# Side-chain swaps in a minibinder for a bacterial DUF2190 domain-containing protein

Target, a DUF2190 domain-containing protein: MTALTEDKQIELQDGVEKAFPVAASQKIFGGALACVNAAGYALEGSDTAALIFQGIAMNQKDNSSGANGDLDVVIRRKGLVKVILDTAITQANVGDKVYLVDDQTVDVVGETTNDILCGVIVGYIDSTHAWIDIEPAVNQAS

Starting binder: SYRAFNDYYQDLYQQNRDLPGAYRMRRFLHRLGRRAKRSPEIQRYFAENPDGPERMLQAAAAYFAQFDEDLDDEGVDEFVERFFQ

Structure prediction before any mutation:
Amino acid sequence: MTALTEDKQIELQDGVEKAFPVAASQKIFGGALACVNAAGYALEGSDTAALIFQGIAMNQKDNSSGANGDLDVVIRRKGLVKVILDTAITQANVGDKVYLVDDQTVDVVGETTNDILCGVIVGYIDSTHAWIDIEPAVNQAS
Amino acid sequence: SYRAFNDYYQDLYQQNRDLPGAYRMRRFLHRLGRRAKRSPEIQRYFAENPDGPERMLQAAAAYFAQFDEDLDDEGVDEFVERFFQ
């Protein structure tokens, strides 16, 4: 590898949203907590080994009859999103990490099998609903 | 192990995700998996029975099929009691 010796034309994106190829046979709903699998293809979030959280799917993409990459999904990688908590919380849980259960549901530490980080609680709504910040999870890859 | 139980139900969900009630069943099985992670009784059963996680999954799915509503932690408790009679 060689350090630059002159100016480089660069291609860049702002990184707020990114298109990902969708996994074979998968359907992703708009608003879903979304991951990539070990092969790098997007699918709905779940408590499944080897998934890596990527953000929020912006639109439905139905690849149910398709091969890997036949469709792309745009995933938003920053922001606060309202999610369901499968274990009851209180205001004291603000600041706590949360982990994937499914494409709209998360749980607190110790309550999941694969511990796929998907955010940090930043707003208490009620015992089963919270605002989470997804950006720490997107940046840390589980 | 409870990890094997989790792997089995995730596979079951993926195979059947378009069927009615699949999402509700996944929620029930998630809660059962939480119980398995913490229950010495279930962990002992899995350690003593190599097919235990799969057998428990099949029994749990059959139990869930009897209901038109979501099952909570009390429903998990009743299932576990019935499973170990």
């Amino acid at each position: 590898m060689t350090a630059l010796t002159e100016d480089k034309q660069i291609e860049l994106q702002d990184g707020v949203e990114k298109a990902f190829p969708v996994a074979a046979s998968q359907k992703i709903f708009g608003g879903a907590l979304a991951c990539v699998n070990a092969a790098g293809y997007a699918l709905e979030g779940s408590d499944t080994a080897a998934l890596i959280f990527q953000g929020i799917a912006m639109n439905q993409k139905d690849n149910s009859s398709g091969a890997n990459g036949d469709l792309d999904v745009v995933i938003r990688r920053k922001g606060l999103v309202k999610v369901i908590l499968d274990t009851a919380i209180t205001q004291a849980n603000v600041g706590d990490k949360v982990y994937l259960v499914d494409d709209q549901t998360v749980d607190v530490v110790g309550e999941t099998t694969n511990d796929i980080l998907c955010g940090v609680i930043v707003g208490y709504i009620d015992s089963t609903h919270a605002w989470i910040d997804i950006e720490p999870a997107v940046n840390q890859a589980s | 192990s409870y990890r094997a139980f989790n792997d089995y139900y995730q596979d079951l969900y993926q195979q059947n995700r378009d069927l009615p009630g699949a999402y509700r069943m996944r929620r029930f099985l998630h809660r059962l998996g939480r119980r398995a992670k913490r229950s010495p009784e279930i962990q002992r059963y899995f350690a003593e029975n190599p097919d235990g996680p799969e057998r428990m999954l099949q029994a749990a799915a059959a139990y869930f099929a009897q209901f038109d509503e979501d099952l909570d932690d009390e429903g998990v408790d009743e299932f576990v009691e019935r499973f170990f009679q």

All structures and binding effects described here are computed, and none has been measured.

## Trial 1: R26H

As for R26H, the binder ends up with weaker predicted binding. Arg26, on the binder's second helix, rests against the target's Asp102, and with histidine there the model cannot place the binder reliably. Histidine is shorter and mostly uncharged, so it probably suits this acidic spot less well. The starting design remains the baseline.

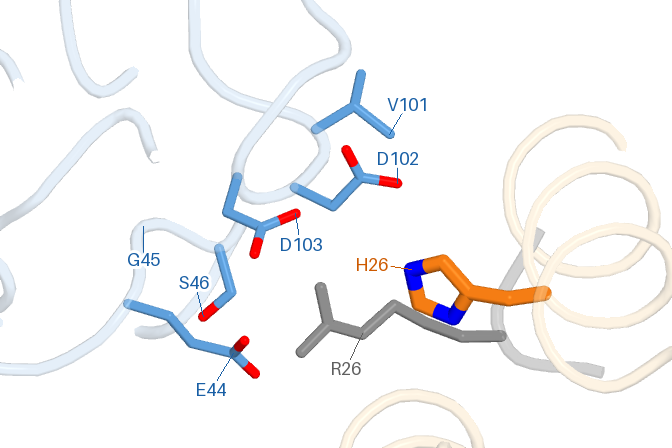
R26H near the target's Glu44, Val101 and Asp102, with the old side chain in gray, the new one in orange and target residues in blue. Dashes in these pictures mark polar contacts in a single prediction; the text goes by what most predictions agree on, which may be fewer bonds.

## Trial 2: H30V

Following H30V, the binder is expected to hold the target less tightly. His30, a turn further along helix 2, hydrogen-bonds to the target's Asp86 and Asp107 and lies against Val101. Valine's side chain cannot form hydrogen bonds, a plausible cost between two carboxylates, though the variant's position is too uncertain to confirm this. His30 stays.

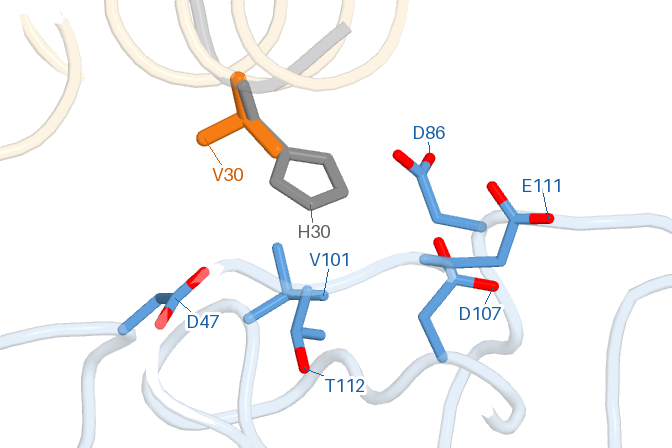
H30V, laid onto the earlier design's pose, near the target's Asp86, Val101 and Asp107.

## Trial 3: R26V

The model suggests that R26V lowers affinity. No dependable arrangement of the complex emerges, so valine's contacts are unknown. Like histidine, it gives up the reach and positive charge that arginine brings to the target's Asp102, which may be the shared problem. Arg26 is retained.

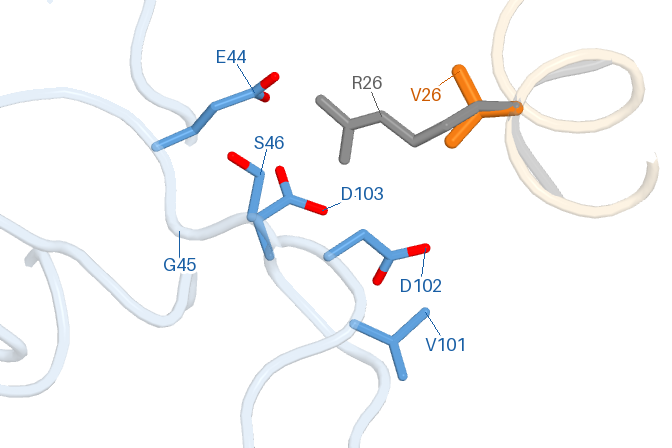
R26V, laid onto the earlier design's pose, near the target's Glu44, Val101 and Asp102.

## Trial 4: R38I

Judged against the baseline, the R38I variant's predicted hold is neither firmer nor looser. Arg38, late in helix 2, forms a salt bridge with the target's Glu111 and a hydrogen bond to the backbone of Gly110. Isoleucine makes no lasting contact, so these interactions appear dispensable, perhaps because water competes well for exposed charges. The swap is not adopted.

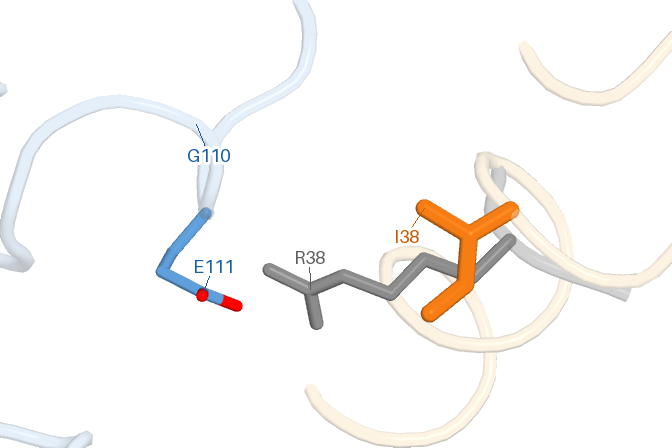
R38I beside the target's Gly110 and Glu111.

## Trial 5: H30K

The H30K change is predicted to hurt binding. Lysine might seem a natural partner for the target's Asp86 and Asp107, yet the model finds no convincing placement for this variant. Since valine also does worse, the site seems to favor histidine's flat, hydrogen-bonding ring over simple greasiness or positive charge. The baseline stands.

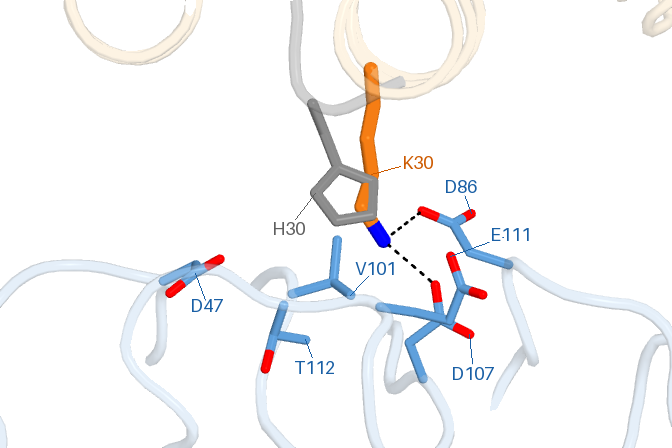
H30K among the target's Asp86, Val101 and Asp107.

## Trial 6: R31E

All told, the R31E variant binds more weakly in the model. Arg31 on helix 2 makes a salt bridge with the target's Asp86, and glutamate reverses its charge. Repulsion is the likely explanation, although the variant docks too uncertainly to show it. Arg31 is kept.

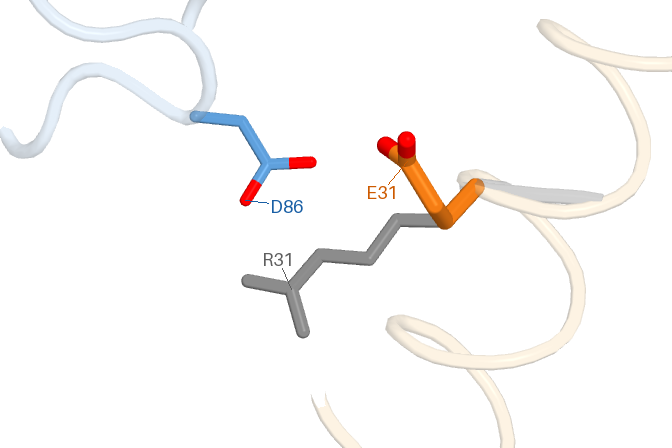
R31E, laid onto the earlier design's pose, beside the target's Asp86.

## Trial 7: Y13L

As for Y13L, predicted binding ends up worse. Tyr13, on helix 1, only grazes the target's Glu44, yet with leucine the binder has no well-defined place on the target. So slight a contact does not explain the loss; the aromatic ring may help support the binder's own shape. The swap is dropped.

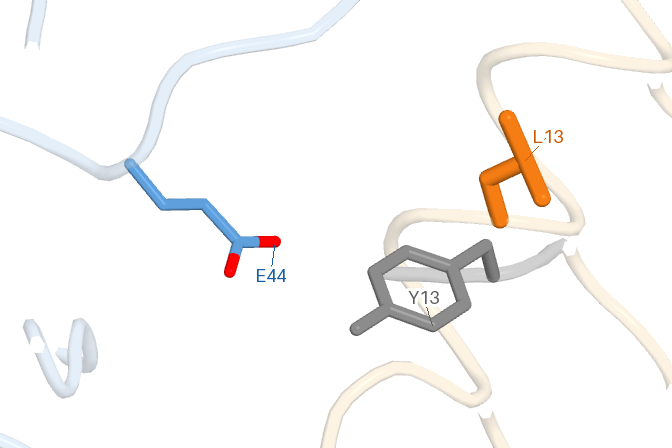
Y13L near the target's Glu44.

## Trial 8: L12W

Following L12W, the binder is predicted to bind far more tightly. Neither leucine nor tryptophan at this helix 1 position stays in touch with the target, so direct contacts cannot account for the gain. One possibility is that the larger ring steadies the binder's helices in an arrangement that fits the target. The L12W variant becomes the baseline.

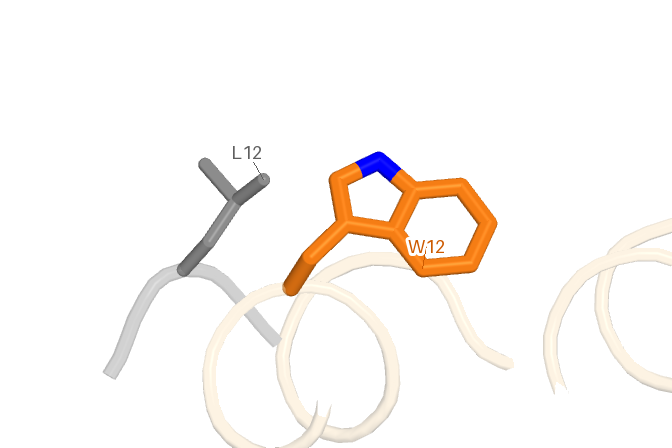
L12W, with no target residue close enough to be drawn.

## Trial 9: K37R

The model suggests that K37R leaves affinity lower than before. Lys37 on helix 2 hydrogen-bonds to the backbone of the target's Thr112. Arginine instead lies against that threonine and bonds to Thr113 and the backbones of Gly110 and Glu111, while the binder's Tyr2 loses its contact with Thr113. The bulkier group may win local bonds at the expense of helix 1's fit against the same loop. Lys37 stays.

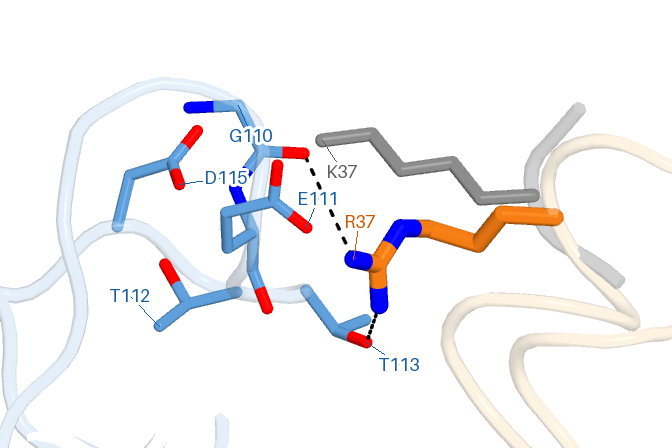
K37R along the target's Gly110, Glu111, Thr112 and Thr113.

## Trial 10: Q14R

Judged against the baseline, the Q14R variant's modelled hold is firmer. Gln14 on helix 1 brushes the target's Gln26 and Glu44, and arginine is just as lightly engaged, with Glu44 and Thr48. No salt bridge appears, so the contacts say little, but added positive charge may help near this acidic surface. The baseline now carries L12W/Q14R.

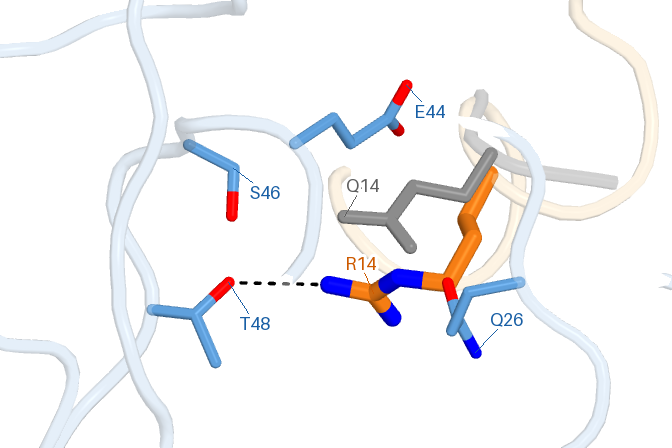
Q14R near the target's Gln26, Glu44 and Thr48.

## Trial 11: Q10N

The Q10N change is neutral for predicted binding. In this baseline, Gln10 on helix 1 leans on the target's Asp47 and hydrogen-bonds to the backbone of Val101. Asparagine, the same amide on a shorter stalk, bonds to the backbone of Asp47 instead. The exchange seems roughly even here, and Gln10 is kept.

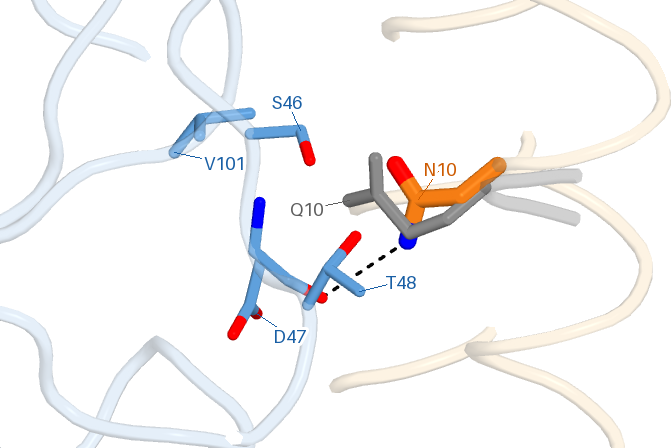
Q10N near the target's Asp47 and Val101.

## Trial 12: R34M

All told, the R34M variant is computed to bind more strongly. Arg34 on helix 2 forms salt bridges with the target's Asp107 and Glu111 and a hydrogen bond to Thr87. Methionine gives these up and nestles against Glu111 and Thr112. Meanwhile the binder's His30 trades its hydrogen bond to Asp107 for one to Asp86 and settles against Asp107.

A flexible nonpolar chain may fit the carbon-rich parts of this loop without the cost of stripping water from a charge, and the rearranged histidine may also contribute. The baseline becomes L12W/Q14R/R34M.

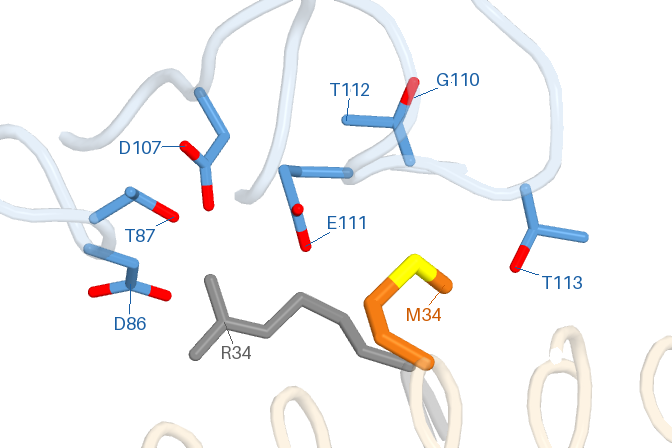
R34M among the target's Thr87, Asp107, Glu111 and Thr112.

## Trial 13: Y23L

As for Y23L, the binder is expected to end up binding worse. Tyr23, early in helix 2, lies against the target's Gln104 and hydrogen-bonds to Thr105. Leucine has neither the broad ring nor the hydroxyl and only skims Asp102, which probably explains the decline. Tyr23 remains.

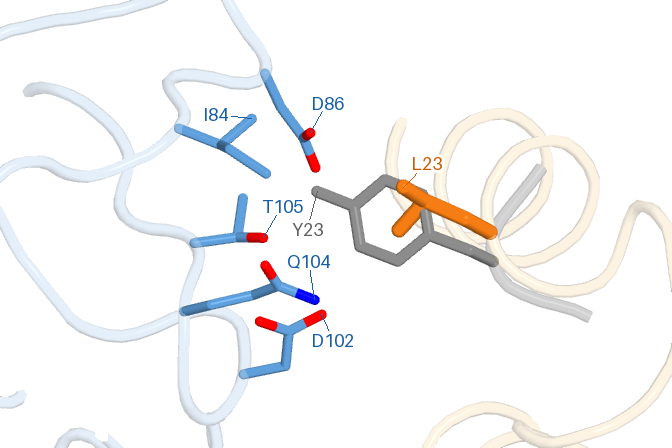
Y23L near the target's Asp102, Gln104 and Thr105.

## Trial 14: Q10N

Following Q10N on the current baseline, the binder is predicted to bind far less tightly. Gln10 rests on the target's Asp47, and asparagine again bonds to that residue's backbone. This time, however, the binder's His30 loses both its hydrogen bond to Asp86 and its close fit against Asp107.

Only R34M separates this background from that of trial 11. The shorter side chain may shift the binder enough to undo the histidine arrangement that arrived with methionine, so a swap tolerated once need not stay harmless. Gln10 is retained.

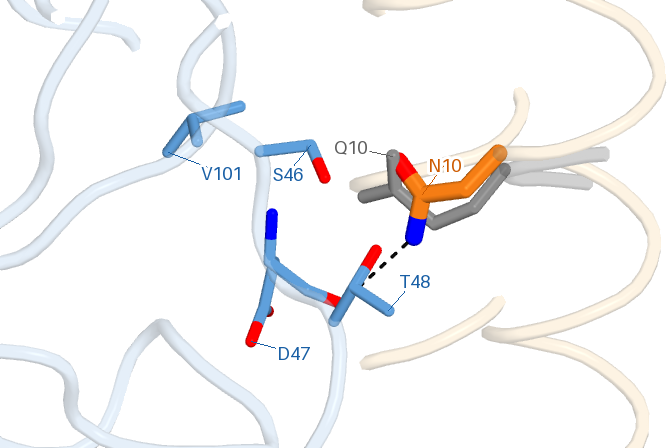
Q10N in the Met34 background, near the target's Asp47 and Val101.

## Trial 15: R26H

The model suggests that R26H now leaves affinity far lower. In this baseline, Arg26 forms salt bridges with the target's Asp86 and Asp102 and lies against Val101. Histidine keeps only a touch on Asp102. Elsewhere on the binder, Asn6 loses its hydrogen bond to Thr113, and His30 loses its bond to Asp86 and its fit against Asp107. Together with trials 1 and 3, this suggests that a long, charged side chain here anchors the wider interface. Arg26 stays.

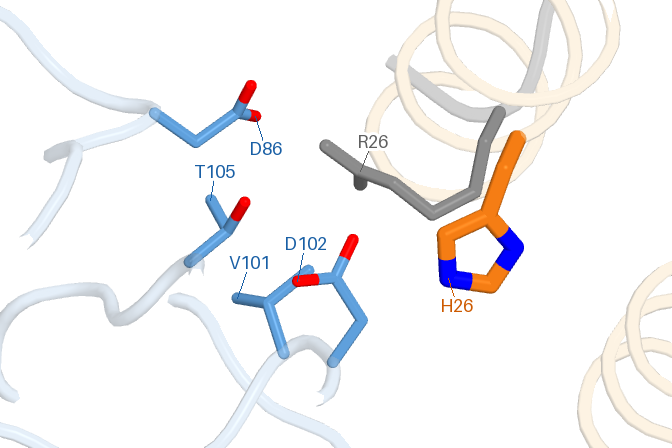
R26H near the target's Asp86, Val101 and Asp102.

## Trial 16: D77E

Judged against the baseline, the D77E variant's computed hold is about the same. Position 77 lies on the binder's fifth helix, where neither residue engages the target consistently. Lengthening the side chain while keeping its charge would be expected to matter little there. The baseline is unchanged.

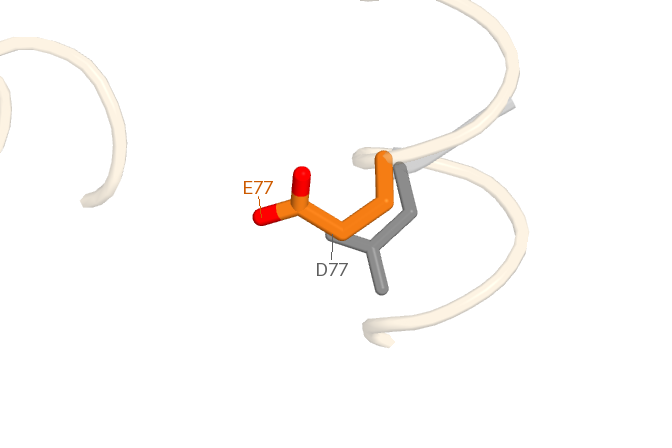
D77E, with no target residue near enough to be drawn.

## Trial 17: R27N

The R27N change hurts predicted binding severely. Arg27 on helix 2 forms a salt bridge with the target's Asp86, and with asparagine the model no longer settles on a trustworthy complex. The short, neutral amide presumably cannot replace that charge pairing. Arg27 is kept.

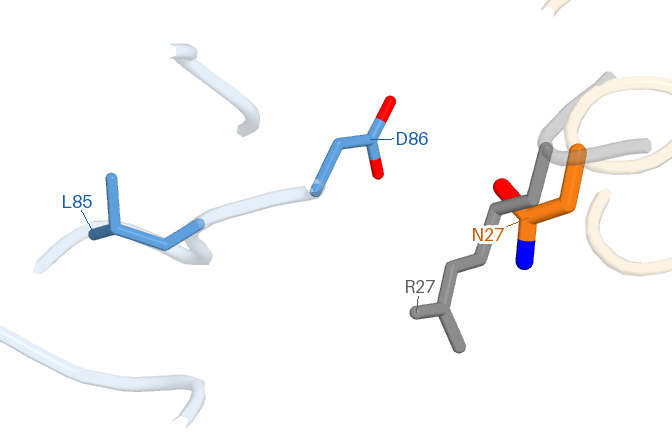
R27N beside the target's Leu85 and Asp86.

## What the target wants from a binder

The best design carries L12W/Q14R/R34M. It is predicted to bind far better than the starting binder, and its interface is modelled with confidence.

Final binder: SYRAFNDYYQDWYRQNRDLPGAYRMRRFLHRLGMRAKRSPEIQRYFAENPDGPERMLQAAAAYFAQFDEDLDDEGVDEFVERFFQ

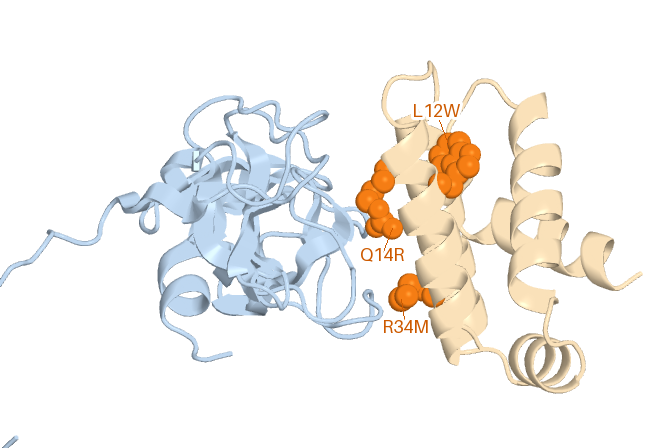
The whole final complex, with the target in pale blue, the binder in pale orange and the side chains that differ from the start as orange spheres.

The predictions favor a helix 2 that meets the target's acidic patch with arginines: binder Arg26 pairs with Asp86 and Asp102, and Arg27 and Arg31 also engage Asp86. They favor histidine at binder position 30, between the target's Asp86, Val101 and Asp107, and tyrosine at 23, against Gln104 and Thr105. Beside the target's loop from Gly110 to Thr113, methionine is preferred to arginine at binder position 34 and lysine to arginine at 37, while the salt bridge from 38 appears optional.

On helix 1, the model favors tryptophan at 12, tyrosine at 13 and arginine at 14, for reasons the contacts leave largely open, and glutamine at 10 once Met34 is present. The binder's Tyr2, Arg3 and Asn6 meet the target's Thr113, and its Arg17 pairs with Glu44 and Asp103, but these positions are untested.

The predictions argue against shortening or neutralizing the binder's Arg26 and Arg27, making position 31 acidic, or trading either Tyr13 or Tyr23 for leucine. They also discourage adding polar contacts for their own sake, since a side chain's effect on its neighbors can matter as much as its own bonds.